Researcher: How can a helical minibinder cover a site where hydrophobic side chains lie among both acidic and basic ones? The target is an MmcQ-like protein from Micrococcaceae.

Target sequence: MDAQQVLQFCLSFPGAYADHPFGEDTTVFKVAAGDSGGAGATGKMFAMLLFCDTRINLKCDPSVGPGLRAEHSAITPGYHMSKKHWITVDFAALDDEFARELVEDSYDLVVNGLPRRIQEKLKWKGLSARES

Starting binder: QPVTLFEVVRLRRRIIDLGNLLGSGPAGRRVVRIFKRMPNAEIARNIERFRRLREALRRAVLRRLRRREARGGGR

Co-folded model of the target and the binder:
């Protein structure tokens, strides 16, 4: 995948939107986490993509991350993130399906931390949109 | 073809999520309880069986969602 494909994939998830809290060089992907109807201050980050870069920061289960890094040179500790909970993935150096699974898992982890009603709404929307 | 820890942890989570979405029925609650406690090694040994279970649960959840939409009748 190239950066544009990864950007489109991150935005395909229910409630996903982009933000630029660190300037135009970095895109942060958030999921809307509140009942306010806005995507503003209540969004939770699930990915961070550097502009003109093949690397994306993703949330990862702390029990899983060390094994991924050991088995894949394309996977390193989270860049400028908690290294316990985040990995950096060179998505140009991985199988496209595997890279998509890592992004989806990051989104799922963040959603599972949301209030139950919000996460159920997002998961039902995701299932109905992805039926095929 | 070795089953990775990533695959096991992800499959467990997805089965639990589908069990919760299936709702208050005894089947949904039983699936959640069983998979919260199942050892990683048992999931790995039965990986293909539980992938098929995930797909069966996904279809059941989609049928439930469609019935709820139909009951909502034309918006």
């Amino acid at each position: 995948m190239d950066a544009q494909q990864v950007l489109q994939f991150c935005l395909s998830f229910p409630g996903a939107y982009a933000d630029h809290p660190f300037g135009e060089d970095t895109t942060v992907f958030k999921v809307a986490a509140g009942d306010s109807g806005g995507a503003g201050a209540t969004g939770k980050m699930f990915a961070m993509l550097l502009f003109c870069d093949t690397r994306i920061n993703l949330k990862c289960d702390p029990s899983v991350g060390p094994g991924l890094r050991a088995e894949h040179s394309a996977i390193t500790p989270g860049y400028h993130m908690s290294k316990k909970h985040w990995i950096t993935v060179d998505f140009a150096a991985l199988d496209d399906e595997f890279a998509r699974e890592l992004v989806e898992d990051s989104y799922d982890l963040v959603v599972n931390g949301l209030p139950r009603r919000i996460q159920e709404k997002l998961k039902w929307k995701g299932l109905s949109a992805r039926e095929s | 073809q070795p089953v990775t820890l990533f695959e096991v942890v992800r499959l467990r989570r997805r089965i639990i999520d589908l069990g919760n979405l299936l709702g208050s029925g005894p089947a949904g609650r039983r699936v959640v309880r069983i998979f919260k406690r199942m050892p990683n090694a048992e999931i790995a040994r039965n990986i293909e069986r539980f992938r098929r279970l995930r797909e069966a649960l996904r279809r059941a959840v989609l049928r439930r969602l469609r019935r709820r939409e139909a009951r909502g009748g034309g918006r």

Modeller: It has to bury nonpolar surface without stranding charges away from water. The structures here are computed, so every effect on binding is a prediction rather than a measurement. Each candidate mutates the working design, the best binder so far, and is compared with it.

Researcher: What do Val9→Leu and Asp17→Asn do in the first helix?

Modeller: Predicted affinity decreases sharply. Val9 rests on target Val64, and Asp17 forms a salt bridge with target Lys123. Leucine adds bulk and asparagine removes the charge. Either could be responsible, since the candidate has no reliable placement to inspect.

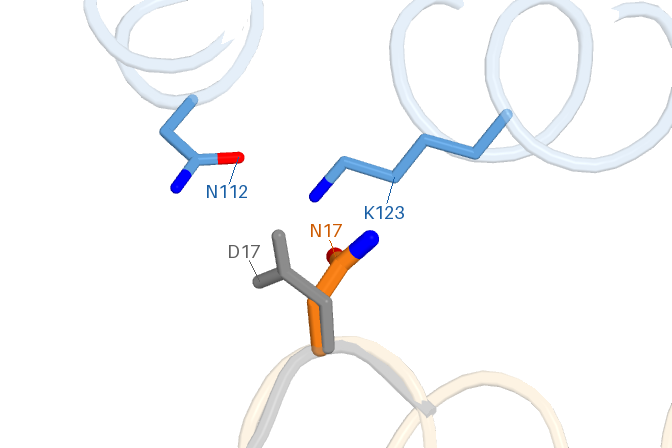
Asp17→Asn overlaid on the earlier pose, with the old side chain gray, the new one orange, and target Asn112 and Lys123 blue. Here and below, any dashes link polar atoms that lie close in one sampled model; the text goes by what most predictions agree on, which may be fewer bonds.

Researcher: What about Arg14→Lys in that helix, with Gly23→Arg in the following loop?

Modeller: The calculation favors this pair, which becomes the working design. Lys14 keeps the salt bridge to target Glu104. Gly23 has no lasting partner, whereas Arg23 approaches target Arg116. Like charges normally repel, so these contacts don't explain the gain.

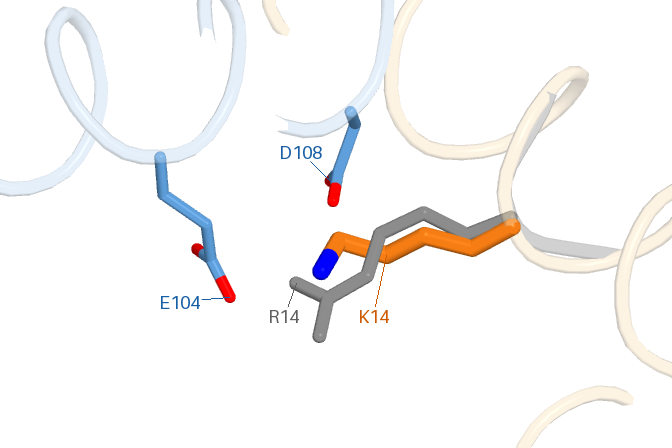
Arg14→Lys beside target Glu104 and Asp108.

Researcher: And Lys14→Gln on its own?

Modeller: It comes out ahead in the prediction and is carried forward. Position 14 gives up its salt bridge to target Glu104, and binder Arg58 loses one to target Glu131. The benefit has no obvious source, but a charge at 14 appears dispensable.

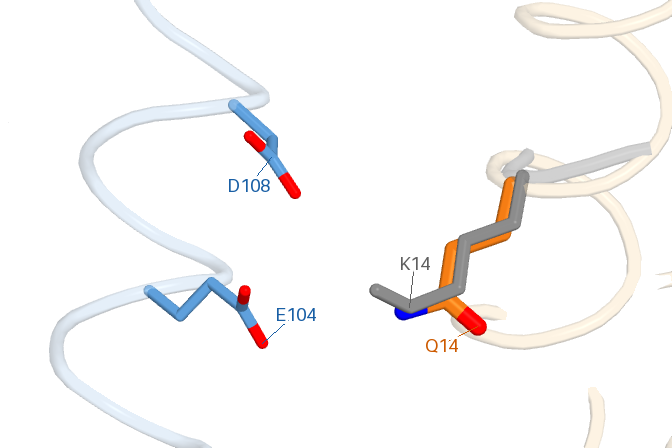
Lys14→Gln with target Glu104 and Asp108.

Researcher: How do Phe6→Pro and Arg23→Lys fare?

Modeller: They underperform badly in silico, with no dependable bound arrangement. In the first helix, Phe6 nestles against target Val64, Leu68, Phe98 and Leu102, along with Glu101 and Asp105. Arg23 in the working design pairs with target Glu120. Lysine retains that charge, so suspicion falls on proline, which removes the aromatic ring and can distort a helix.

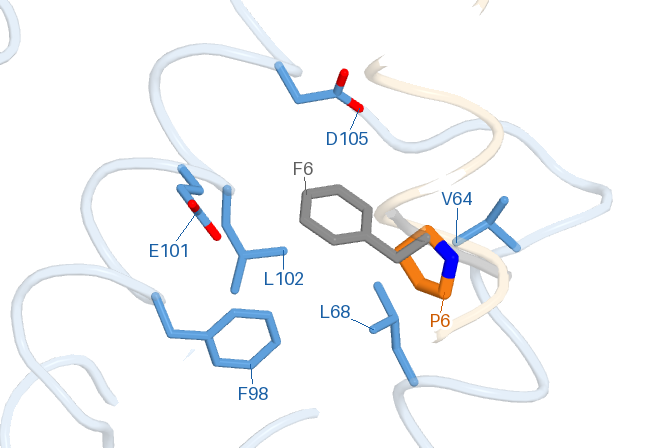
Phe6→Pro overlaid on the earlier pose, among target Val64, Leu68, Phe98 and Leu102.

Researcher: What happens with Phe6→Arg alone?

Modeller: The modelled interaction gets much weaker. Arginine still touches target Val64 and Phe98 and forms salt bridges with Glu101 and Asp105, but loses Leu68 and Leu102. Other contacts shift too, though the likely lesson is that charge pairs cannot replace a ring covering this hydrophobic patch.

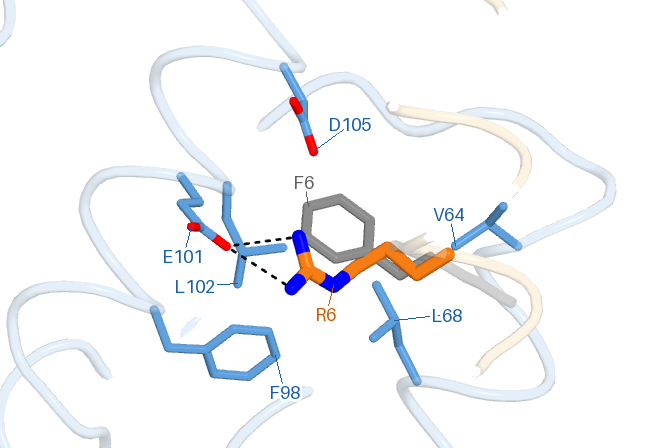
Phe6→Arg with target Val64, Phe98, Glu101 and Asp105.

Researcher: And Val9→Glu with Asp17→Phe?

Modeller: They are strongly disfavored by the calculation, and the binding geometry is unresolved. Val9 lies against target Val64 and Asp61, where glutamate could meet repulsion. Asp17 hydrogen-bonds to target Asn112 and pairs with Lys123, neither of which a phenylalanine side chain can reproduce.

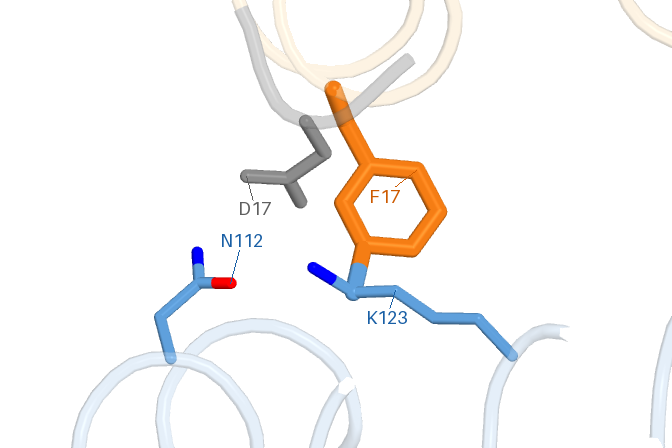
Asp17→Phe near target Asn112 and Lys123.

Researcher: What follows from Phe6→Tyr plus Arg68→Asn in the third helix?

Modeller: Predicted affinity decreases. Tyr6 hydrogen-bonds to target Asp105 but no longer rests on Val64 or Glu101, while Asn68 loses arginine's faint contact with target Trp124. Binder Arg13 and Asp17 also lose packing against target Leu109 and Lys123, respectively. The hydroxyl may shift the ring, though neither mutation is isolated.

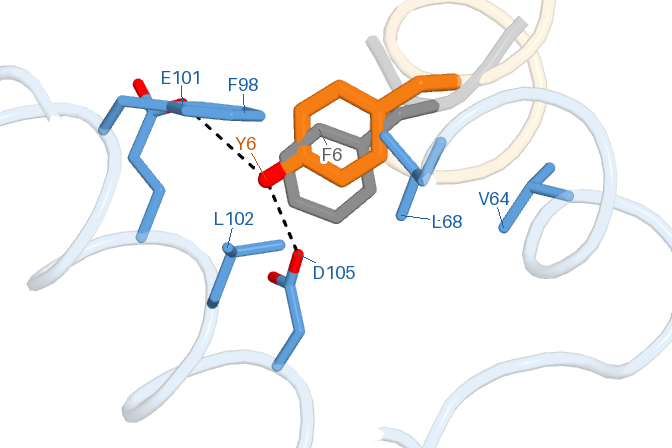
Phe6→Tyr among target Leu68, Phe98, Leu102 and Asp105.

Researcher: How about Arg10→Val and Arg66→Gln?

Modeller: This candidate comes out far behind in the prediction and cannot be placed reliably. Arg10, in the first helix, pairs with target Glu104 and lies against Asp105. Arg66, in the third, pairs with target Glu131. Neutral replacements plausibly loosen both helices from their acidic partners.

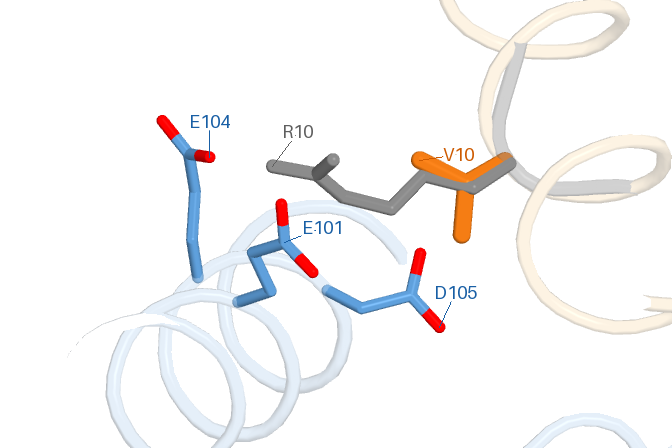
Arg10→Val overlaid on the earlier pose, near target Glu101, Glu104 and Asp105.

Researcher: What do Phe6→Ile and Asp17→Gly give?

Modeller: A much weaker modelled interaction, with no trustworthy geometry. Isoleucine is hydrophobic but may not span the target patch from Val64 to Phe98 as the ring does. Glycine removes the side chain that engages target Asn112 and Lys123, and may make the helix floppier.

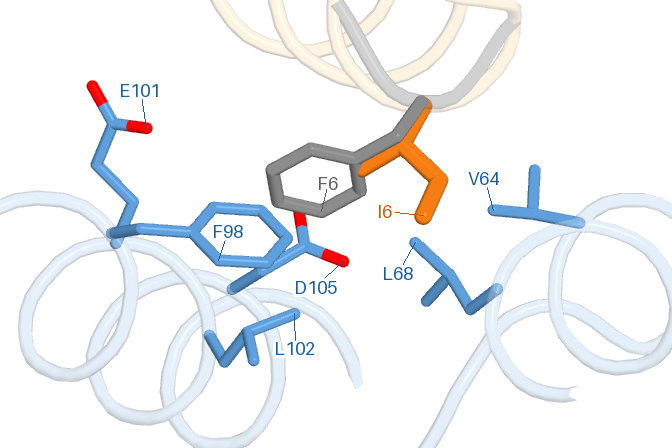
Phe6→Ile overlaid on the earlier pose, among target Val64, Leu68, Phe98 and Leu102.

Researcher: And Leu5→Phe with Arg23→Glu?

Modeller: Predicted affinity decreases steeply, leaving the binder's position uncertain. Leu5, early in the first helix, touches target Val64, where a ring may be too bulky. Reversing the charge at 23 could turn attraction to target Glu120 into repulsion, despite the nearby Arg116.

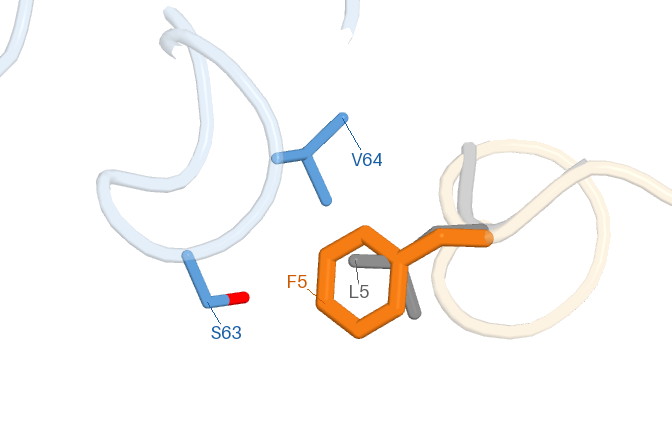
Leu5→Phe overlaid on the earlier pose, beside target Ser63 and Val64.

Researcher: What does Val61→Tyr do in the third helix?

Modeller: It underperforms in silico. Valine sits against target Trp124 and Leu127, whereas tyrosine finds no stable partner. Binder Leu21 and Arg64 also lose their packing against that tryptophan, suggesting that the larger side chain disturbs its neighbours' fit.

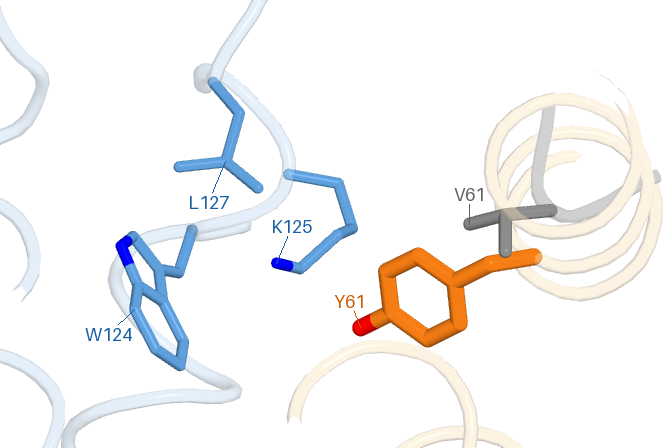
Val61→Tyr near target Trp124, Lys125 and Leu127.

Researcher: What about Asp17→Pro with Arg58→Lys?

Modeller: The calculation heavily disfavors them and yields no convincing complex. Proline forfeits aspartate's bonds to target Asn112 and Lys123 and may kink the first helix. Lysine seems the milder change, preserving a third-helix charge that lies near target Arg130, but the effects aren't separated.

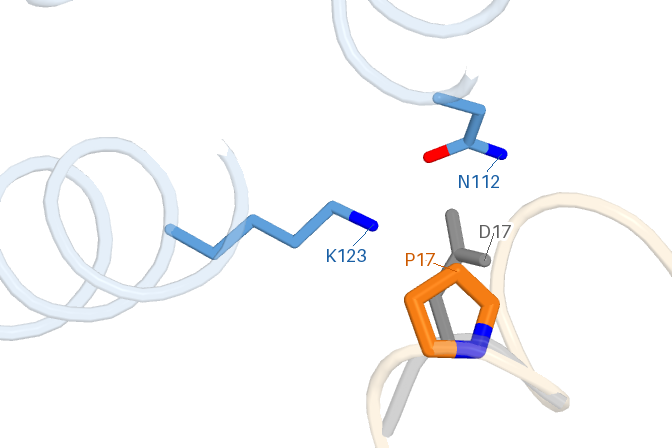
Asp17→Pro overlaid on the earlier pose, with target Asn112 and Lys123.

Researcher: How do Arg58→Trp and Arg68→Trp compare?

Modeller: They fall far behind in the prediction. Arg58 sits near the like charge of target Arg130, and Arg68 only grazes target Trp124, so the old contacts explain little. Two bulky rings may crowd this face, although there is no reliable structure to confirm it.

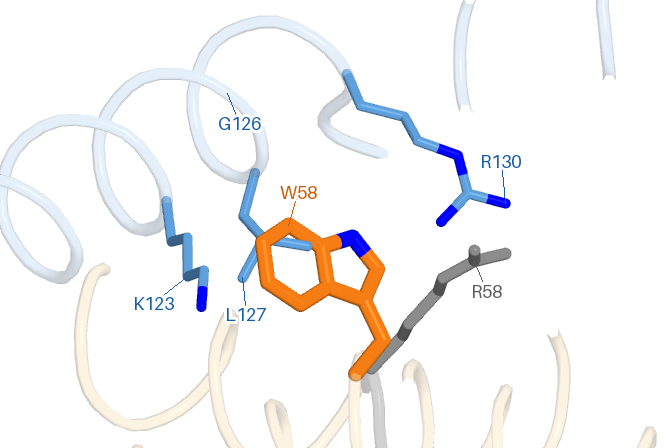
Arg58→Trp overlaid on the earlier pose, near target Lys123, Leu127 and Arg130.

Researcher: And Val61→Ala with Arg64→Glu, both in the third helix?

Modeller: The modelled interaction gets stronger, and both mutations join the working design. Ala61 only brushes target Trp124 and Leu127, where valine sits firmly. Glu64 keeps arginine's contact with that tryptophan, and binder Arg58 gains packing against target Leu127. A smaller side chain may let the helix settle, or less positive charge may suit this basic stretch of target, but neither mutation earns the credit alone.

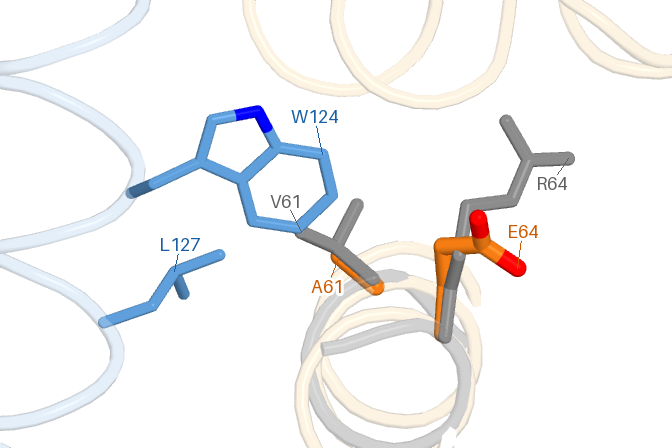
Val61→Ala and Arg64→Glu beside target Trp124 and Leu127.

Researcher: What does Arg23→Lys do by itself?

Modeller: Predicted affinity is essentially unchanged, so Arg23 stays. Both side chains pair with target Glu120 while lying near Arg116. That tolerance supports proline as the culprit when this mutation accompanies Phe6→Pro.

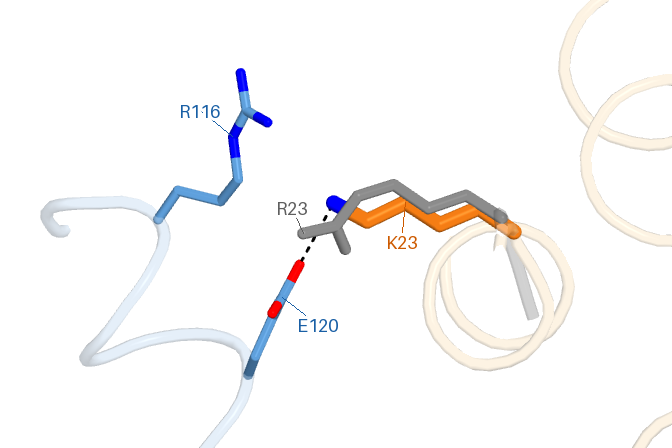
Arg23→Lys with target Arg116 and Glu120.

Researcher: And Phe6→Trp?

Modeller: It comes out about level in the prediction, and Phe6 is retained. Tryptophan loses contact with target Asp105 but keeps Val64, Leu68, Phe98, Glu101 and Leu102. Covering the whole hydrophobic patch seems to be what matters, and either ring manages it.

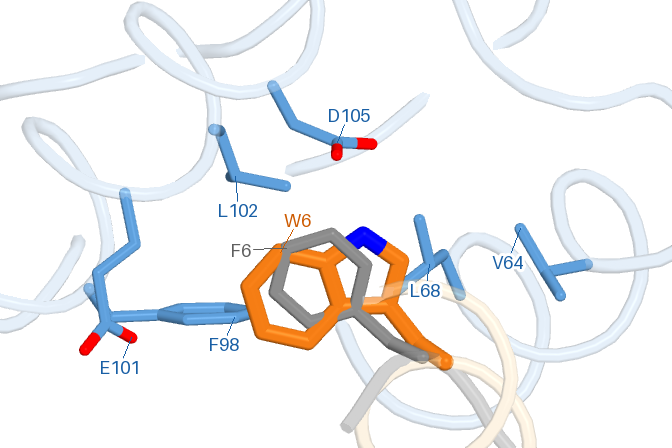
Phe6→Trp among target Val64, Leu68, Phe98 and Leu102.

Researcher: What happens with Arg13→Met and Ala61→Pro?

Modeller: They underperform severely in silico, without a credible docking arrangement. Arg13, in the first helix, pairs with target Asp105 and leans on Leu109. Methionine could preserve only the nonpolar contact. Ala61 has little contact to lose, but proline there could bend the third helix.

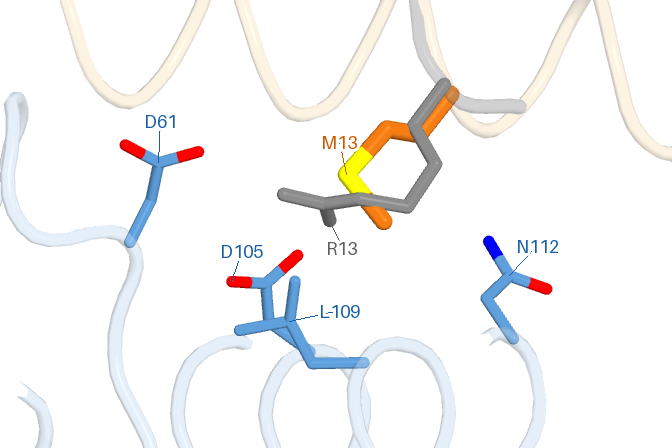
Arg13→Met overlaid on the earlier pose, near target Asp61, Asp105 and Leu109.

Researcher: How about Arg10→Ser with Arg66→Lys?

Modeller: The modelled interaction weakens greatly, and its geometry is uncertain. In the working design, Arg10 bridges to target Glu101 and Glu104, and Arg66 to target Glu131. Lysine keeps a positive charge while serine lacks both charge and reach, making position 10 the likelier cause.

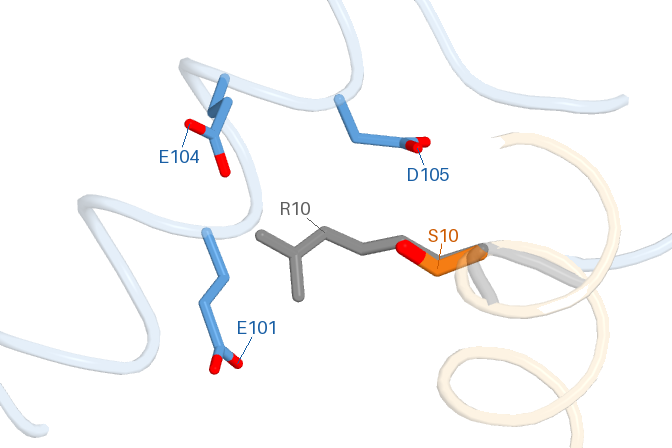
Arg10→Ser overlaid on the earlier pose, beside target Glu101, Glu104 and Asp105.

Researcher: Which design is best overall?

Modeller: The one carrying Arg14→Gln, Gly23→Arg, Val61→Ala and Arg64→Glu. It comes out far ahead of the start in the prediction, with a confidently modelled interface.

Its sequence: QPVTLFEVVRLRRQIIDLGNLLRSGPAGRRVVRIFKRMPNAEIARNIERFRRLREALRRAALRELRRREARGGGR

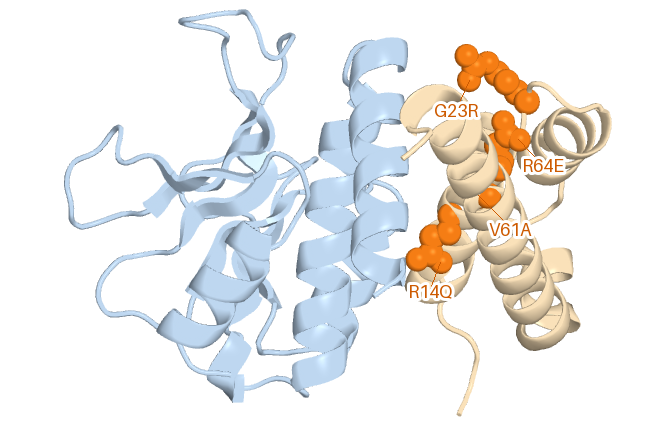
The whole final complex, with the target pale blue, the binder pale orange, and side chains that differ from the start as orange spheres.

Researcher: What does this target want from a binder, then?

Modeller: The predictions favor phenylalanine or tryptophan at binder position 6, covering target Val64, Leu68, Phe98 and Leu102, with the binder's aliphatic Leu5 and Val9 alongside. They also favor keeping complementary charges: Arg10 and Arg13 facing target Glu101, Glu104 and Asp105, Asp17 facing target Lys123 and Asn112, arginine or lysine at 23 near target Glu120, and Arg66 near target Glu131. Most of that evidence comes from paired mutations, so individual contributions remain inferred.

Around target Trp124 and Leu127, the favored arrangement uses binder Leu21, Leu62 and Leu65 for nonpolar contact, with small Ala61 and acidic Glu64 together. Neutral glutamine suffices at 14. The calculations argue against arginine at 6 and tyrosine at 61, and, less directly, against helical prolines, extra bulky rings along the interface, and removing the charges at 10, 13 or 17.